Reshaping a nanobody against a MYM-type domain-containing protein

A lone aspartate stood out at this site, the only charged residue in a largely helical patch rich in leucine, methionine and glycine. The target was a MYM-type domain-containing protein from Gammaproteobacteria, possibly just one domain of it, and our binder was a nanobody. All structures and binding effects here were computed, not measured in a laboratory.

The target: MRDHLYYRCAVCHRPPRGFCWLDPNREQPPERRRASFRRFCSRDCQDLYYQLQRKGVAMNRTDLEQKAAESVLGPLGDYVMQVGMDKGLGQYSKAEILGLVDTILEAYHRTLQELYKDEVPF

The starting nanobody: QVQLVESGGGLVQAGGSLRLSCAASGFTFDILNTYWYRQAPGKEREWVAAINMYTGRTRYADSVKGRFTISRDNAKNTVYLQMNSLKPEDTAVYYCNVLALSETAGFQSYWGQGTQVTVSA

The two are predicted to dock like this:
């Protein structure tokens, strides 16, 4: 079974950029070593994750992912207002569609990081 | 049964003010953006103002910037258009339009029936 946390930042889900943490409480055999790793896109995400783990904050990752996905609706609405109030999706140019994708991805990743920040007790 | 009801239209002298309301009822799903459009006799319908119901961000057509203000009251499912410094050129039927996200129907656009605004010289 592939551990999805190995292939993306454990906080914001952006691609990892060399920041790592091997969870000392998750001893794994060599063939499952990826499940012990947490990888991050930045020092900020690494520090957030470590603070939460060290303080024993329980995180429901499925709830956070759902909240982040739903929070995209606001920025999506802003993008639609910017592109044109009288266009359907089928009338968007390729550049406008790629702008929509960028809007969704940026909002999702940023919100997921912000949700982790909100979970830090102090 | 989804319903949008505009109100607040009427006859007013140039320089006067009106506040339009768009009350939404029967919606069981999120409204993403709300828009005001207007259509003068013999002209194409034109966009006037927009508000994002999640963020509160607003946009205005150049012809109404500084004179019109769109706002929302999410508790009442109502959007307002405050129209100040009215001009005869503002005479039109004003329409409320919502872009909504339904769990069963996806993105849907809903229109009200319109309210007449007449600005006399």

We numbered each chain sequentially, without an antibody numbering scheme. That made the aspartate D78, and the binder's CDR2 loop lay against it. CDR1 met target G77 and M85, the framework also reached M85, and CDR3 touched L73. Every substitution was in the binder, and each candidate was built on the running best, initially the starting nanobody. Substitutions carried forward only when a candidate took that place.

1. We assessed Y35→I + R57→N, and the binder was predicted to outperform the running best. In CDR1, I35 packed against target M85 as the tyrosine had, and binder A50 now joined it. In CDR2, the arginine had only rested against D78, whereas asparagine also formed a hydrogen bond. Either better fit could have explained the gain, and both substitutions were kept.

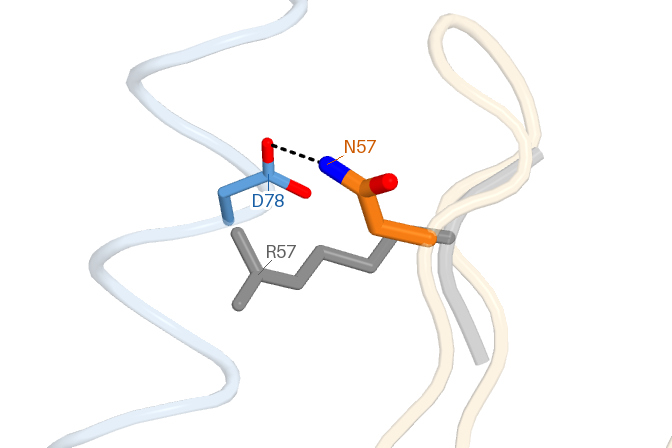
R57→N beside target D78, with the old side chain gray, the new one orange and target residues blue. The close-ups each come from a single predicted structure, whose polar contacts are dashed; the text goes by what most predictions agree on, which may be fewer bonds.

2. A change was made to the binder, I35→L + N57→V, and the predicted outcome was a steep decline. No reliable bound arrangement emerged. Valine's side chain could not have supplied N57's hydrogen bond to target D78, while leucine, branching differently from isoleucine, might have fitted M85 less well.

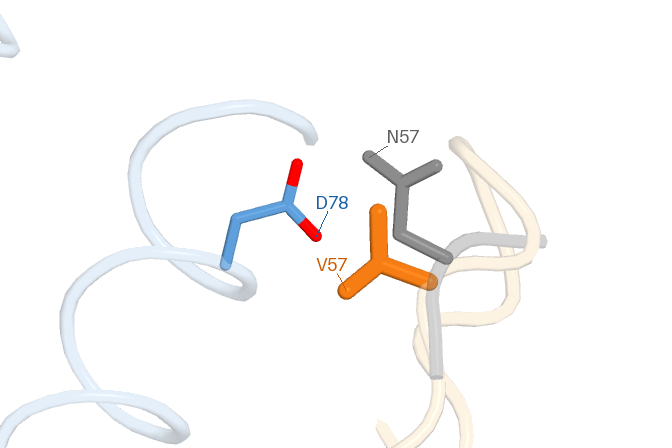
N57→V beside target D78.

3. Swapped into the running best, T55→H + N57→D + R59→S + L99→F severely impaired predicted binding. The binder's placement became uncertain. In CDR2, T55 and N57 had hydrogen-bonded to target D78, and R59 to the backbone of M81 and Q82. Aspartate probably repelled D78, and serine lacked arginine's reach. L99, in CDR3, had only grazed V80.

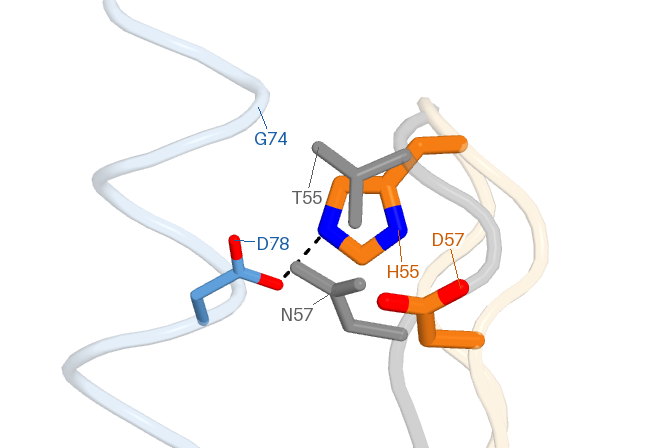
T55→H + N57→D near target G74 and D78.

4. Against the running best, F29→S + D30→P + Y54→N + T104→R was predicted to be stronger. P30, in CDR1, packed against target L73, where the aspartate had made no lasting contact. N54, in CDR2, kept the tyrosine's contacts with L73 and G74, while positions 29 and 104 stayed clear of the target. Binder L32 moved from G77 to L76, and F107, in CDR3, settled against V80 and L89. Wider hydrophobic coverage plausibly drove the gain, and all four substitutions were kept.

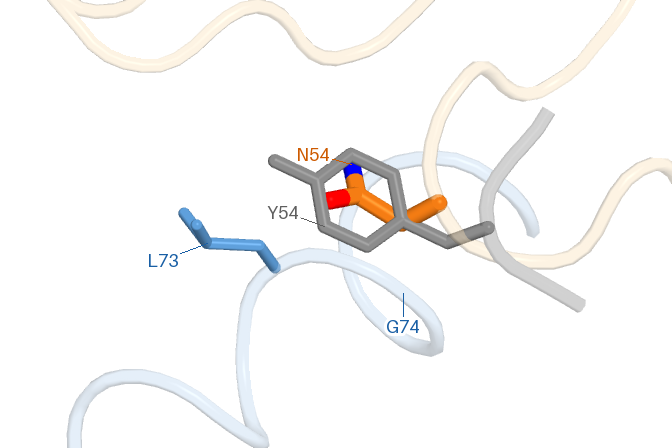
Y54→N beside target L73 and G74.

5. The complex bearing P30→D + I35→Y + N54→Y + T55→S was likely much looser than with the running best, according to the prediction. Both tyrosines retained their positions' contacts, but D30 left target L73. S55 preserved the hydrogen bond to D78 but, lacking threonine's methyl group, no longer packed against G74. Binder L32 also lost L76 and A50 lost M85, suggesting a poorer nonpolar fit.

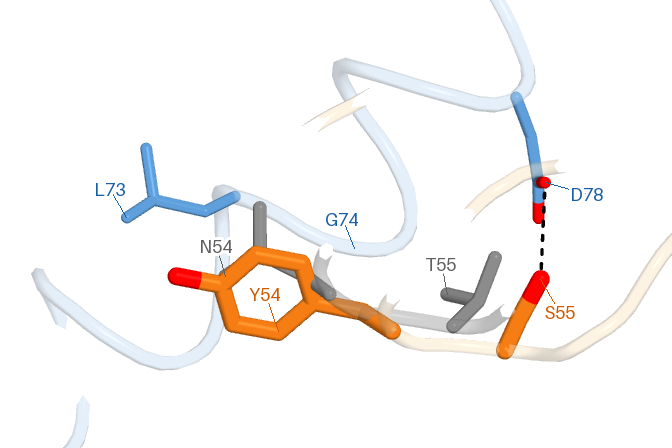
N54→Y + T55→S near target L73, G74 and D78.

6. Compared with the running best, I35→M + I51→K + N52→Y + R59→K produced far looser predicted binding. The binder docked differently. M35 met target M81 instead of M85, and both lysines were out of contact, forfeiting R59's backbone hydrogen bonds. Y52, in CDR2, still bonded to D78 but lost asparagine's bond to the G74 backbone. Its ring may have been too bulky there.

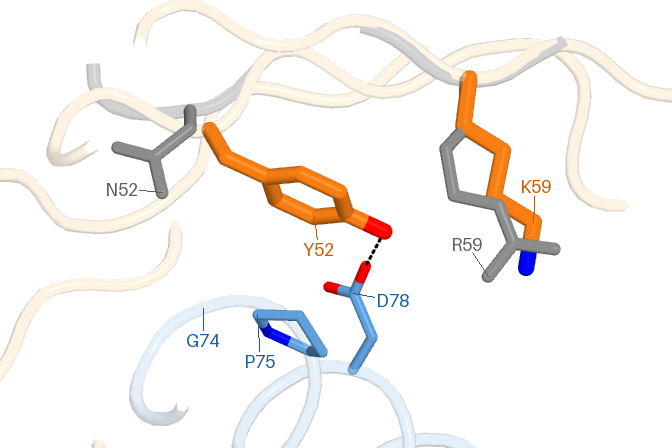
N52→Y + R59→K near target G74, P75 and D78, with the earlier binder superimposed.

7. When we assessed I35→D + T55→Y + R59→N + F107→H, the binder fell far short of the running best in predicted binding. It had no dependable position on the target. Likely liabilities included a charge beside target M85, a large ring at G74, a shorter reach toward the M81 and Q82 backbone, and a more polar ring against L76, V80 and L89.

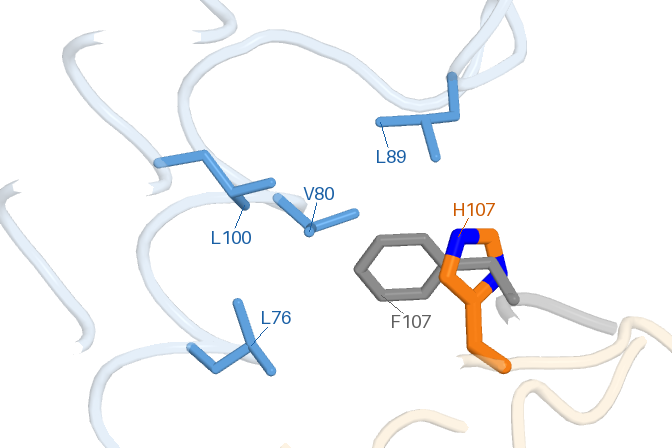
F107→H superimposed on the earlier complex, near target L76, V80, L89 and L100.

8. The change L101→V + A105→E, both in CDR3, led to a sharp decline in predicted binding. L101 had packed against target L73, and the shorter valine did not. Binder P30 also lost L73, and L32 lost L76. Position 105 made no lasting contact in either form, so suspicion fell on the valine.

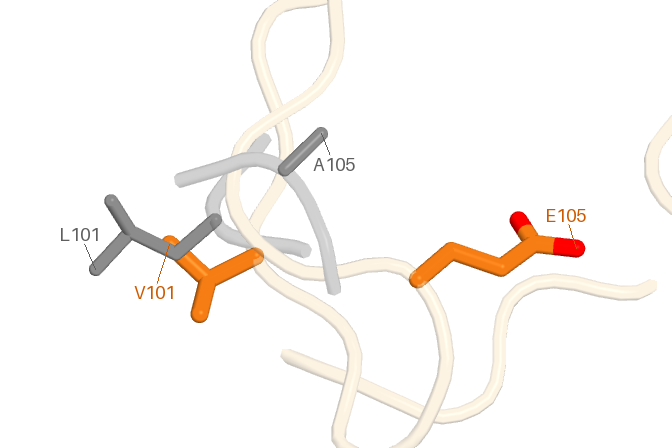
L101→V + A105→E with the earlier binder superimposed and no target residue close enough to draw.

9. Introduced into the running best, P30→E + L32→I + N33→E + I51→T greatly weakened predicted binding. E30 and I32 only brushed target L73, and the latter lost L76. E33, in CDR1, still lay against G77 and M81 but lost the hydrogen bond to the G77 backbone, presumably because a carboxylate cannot donate one. Position 51 remained marginal.

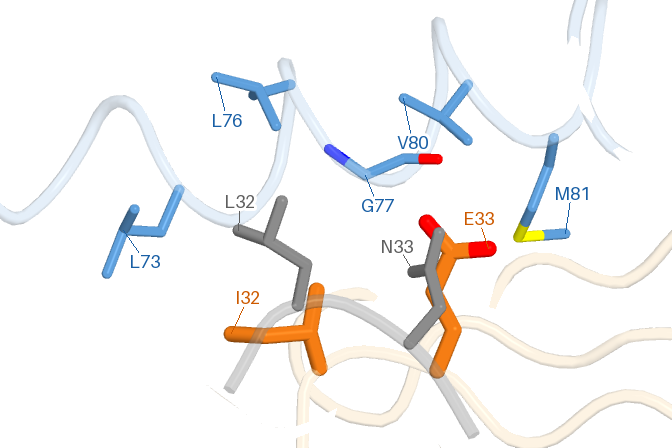
N33→E + L32→I near target L73, L76, G77, V80 and M81.

10. Against the running best, N33→Q + T55→S + R59→P + L99→W was computed to be much weaker. No convincing complex formed. Glutamine's extra length may have misplaced the amide that had bonded to target G77, and proline could not replace R59's hydrogen bonds. Serine removed a methyl group near G74, while tryptophan might have crowded V80.

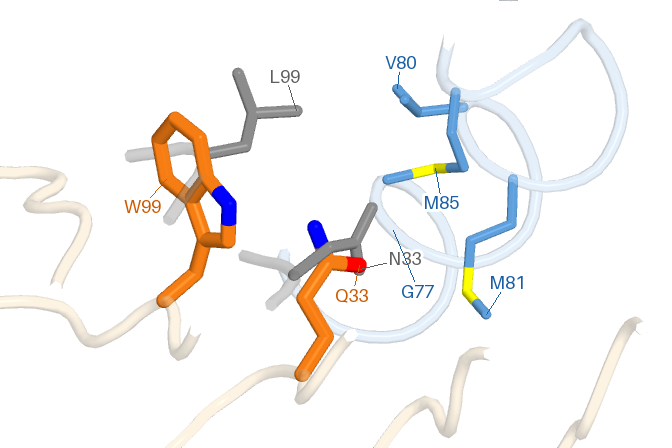
N33→Q + L99→W near target G77, V80, M81 and M85.

11. The modelled complex bearing P30→D + T55→S + S102→G + R104→V was likely far looser than with the running best. D30 did touch target L73 this time, but S55 again held D78 while losing G74. Binder L32 lost L73, and F107 lost V80. Positions 102 and 104, in CDR3, stayed off the target, although glycine may have made that loop floppier.

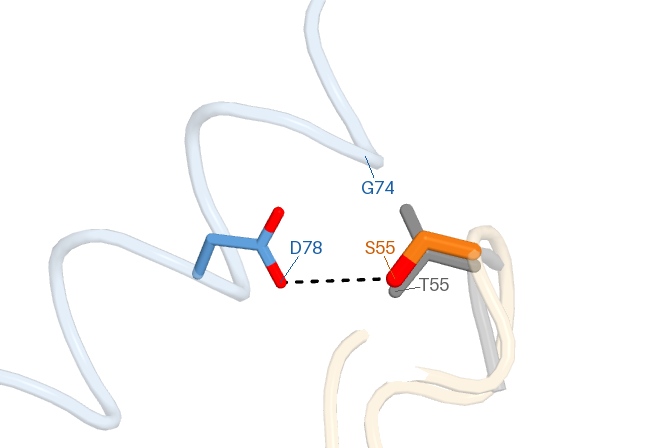
T55→S beside target G74 and D78.

12. Relative to the running best, N33→Y + L99→I produced much looser predicted binding. Y33 added packing against target V80 but gave up the hydrogen bond to the G77 backbone, and I99 no longer reached V80. Framework residue Y37 also lost its bond to the M85 backbone. The added bulk apparently could not make up for these losses.

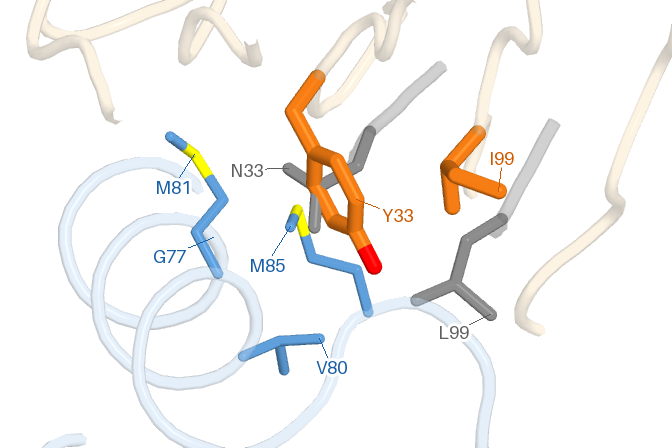
N33→Y + L99→I near target G77, V80, M81 and M85.

13. We assessed L32→G + N33→K + T55→N + F107→H, and the binder was predicted to underperform the running best badly. Its location on the target was unresolved. Glycine removed the side chain covering target L73 and L76, and histidine made the partner of V80 and L89 more polar. The other substitutions replaced hydrogen-bond partners of G77 and D78, so no single cause stood out.

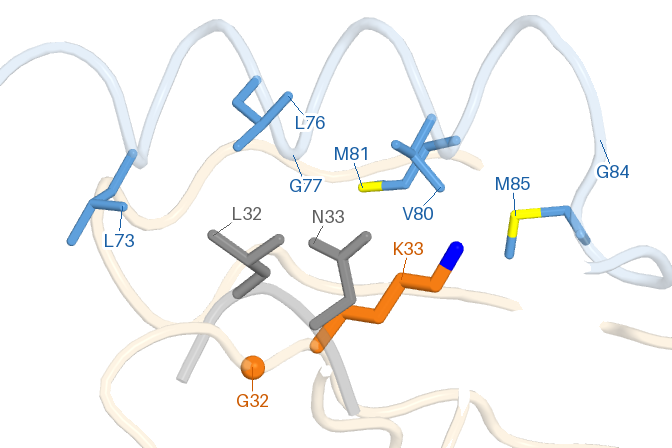
N33→K + L32→G near target L73, L76, G77, V80 and M81.

14. With the change E103→V + A105→E, predicted binding was essentially unchanged, and the running best stayed. Neither CDR3 position held the target before or after. Framework residue W47 gained a hydrogen bond to target D86, while F107 lost V80. Because A105→E was tolerated here, L101→V looked the likelier cause of the decline in candidate 8.

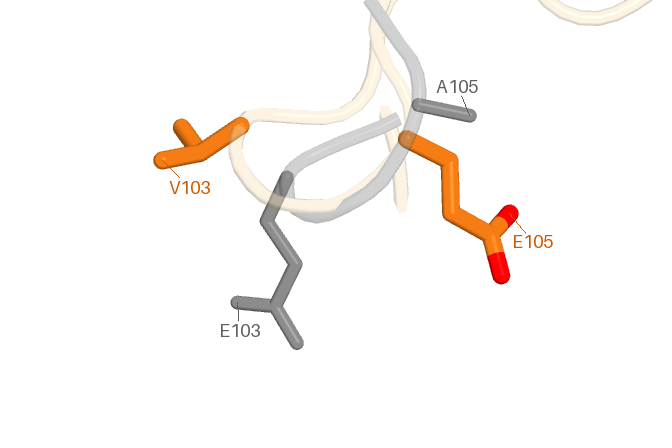
E103→V + A105→E, with no target residue close enough to draw.

15. Swapped into the running best, N54→Y + N57→R strongly impaired predicted binding. These starting residues looked reasonable locally: Y54 packed against target L73 and G74, and R57 formed a salt bridge with D78. Yet binder P30 lost L73, and L32 lost L73 and L76. The larger CDR2 side chains may have shifted CDR1 off those leucines.

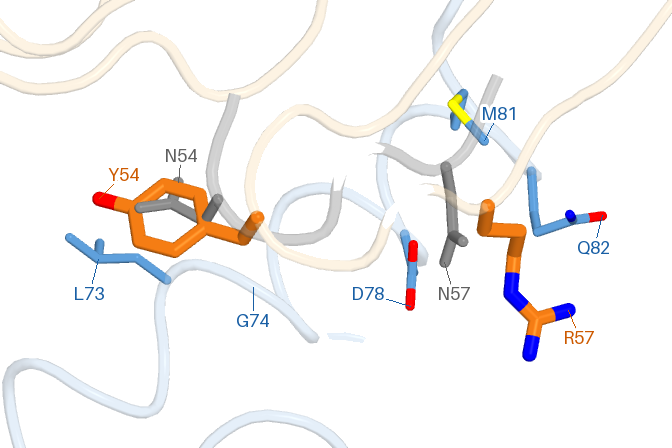
N57→R + N54→Y near target L73, G74, D78, M81 and Q82.

16. Against the running best, I35→D + A50→D + N54→S + L101→E was predicted to be far weaker. No trustworthy binding geometry was found. I35, A50 and L101 had covered target M85, M81 and L73, and burying carboxylates against those nonpolar side chains would probably have been costly. Serine also offered less surface to L73 and G74.

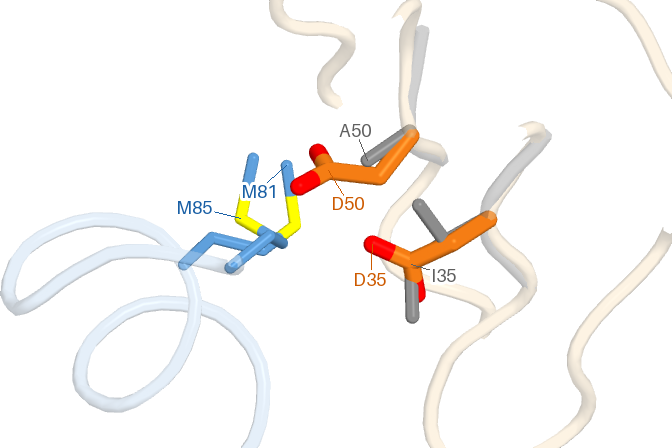
A50→D + I35→D superimposed on the earlier complex, near target M81 and M85.

The best design overall was candidate 4, carrying F29→S + D30→P + Y35→I + Y54→N + R57→N + T104→R. It was predicted to bind far better than the starting nanobody, with moderate confidence in its modelled interface.

Its sequence: QVQLVESGGGLVQAGGSLRLSCAASGFTSPILNTIWYRQAPGKEREWVAAINMNTGNTRYADSVKGRFTISRDNAKNTVYLQMNSLKPEDTAVYYCNVLALSERAGFQSYWGQGTQVTVSA

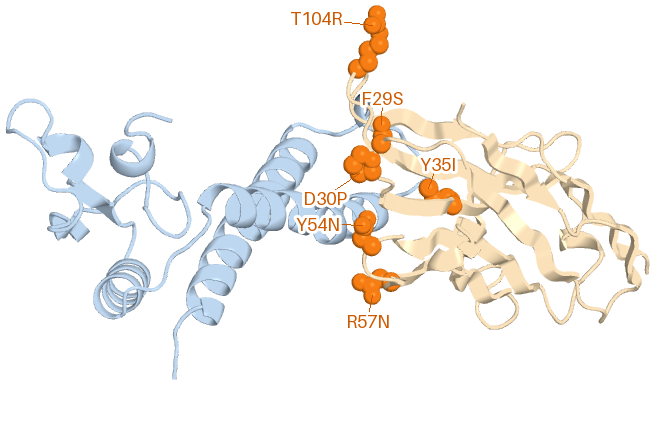
The whole final complex, with the target pale blue, the binder pale orange and side chains that differ from the start as orange spheres.

So what did this target want? Substitutions came in groups, leaving individual preferences as inferences, but the predictions favored compact, neutral hydrogen-bonding side chains around target D78: binder N52, T55 and N57, with N54 alongside. They favored N33 for bonding to the G77 backbone and the long R59 for reaching the backbone of M81 and Q82.

Around that polar center, they favored nonpolar cover: binder P30, L32 and L101 on target L73, L32 and F107 on L76, and F107 on V80 and L89. Binder I35, A50 and W47 enclosed M85, with Y37 bonding to its backbone. The predictions argued against charges facing the leucines and methionines, bulky residues over the helix glycines, and shortening T55 or L101. Even a salt bridge to D78 brought no predicted benefit when the neighboring hydrophobic packing was lost.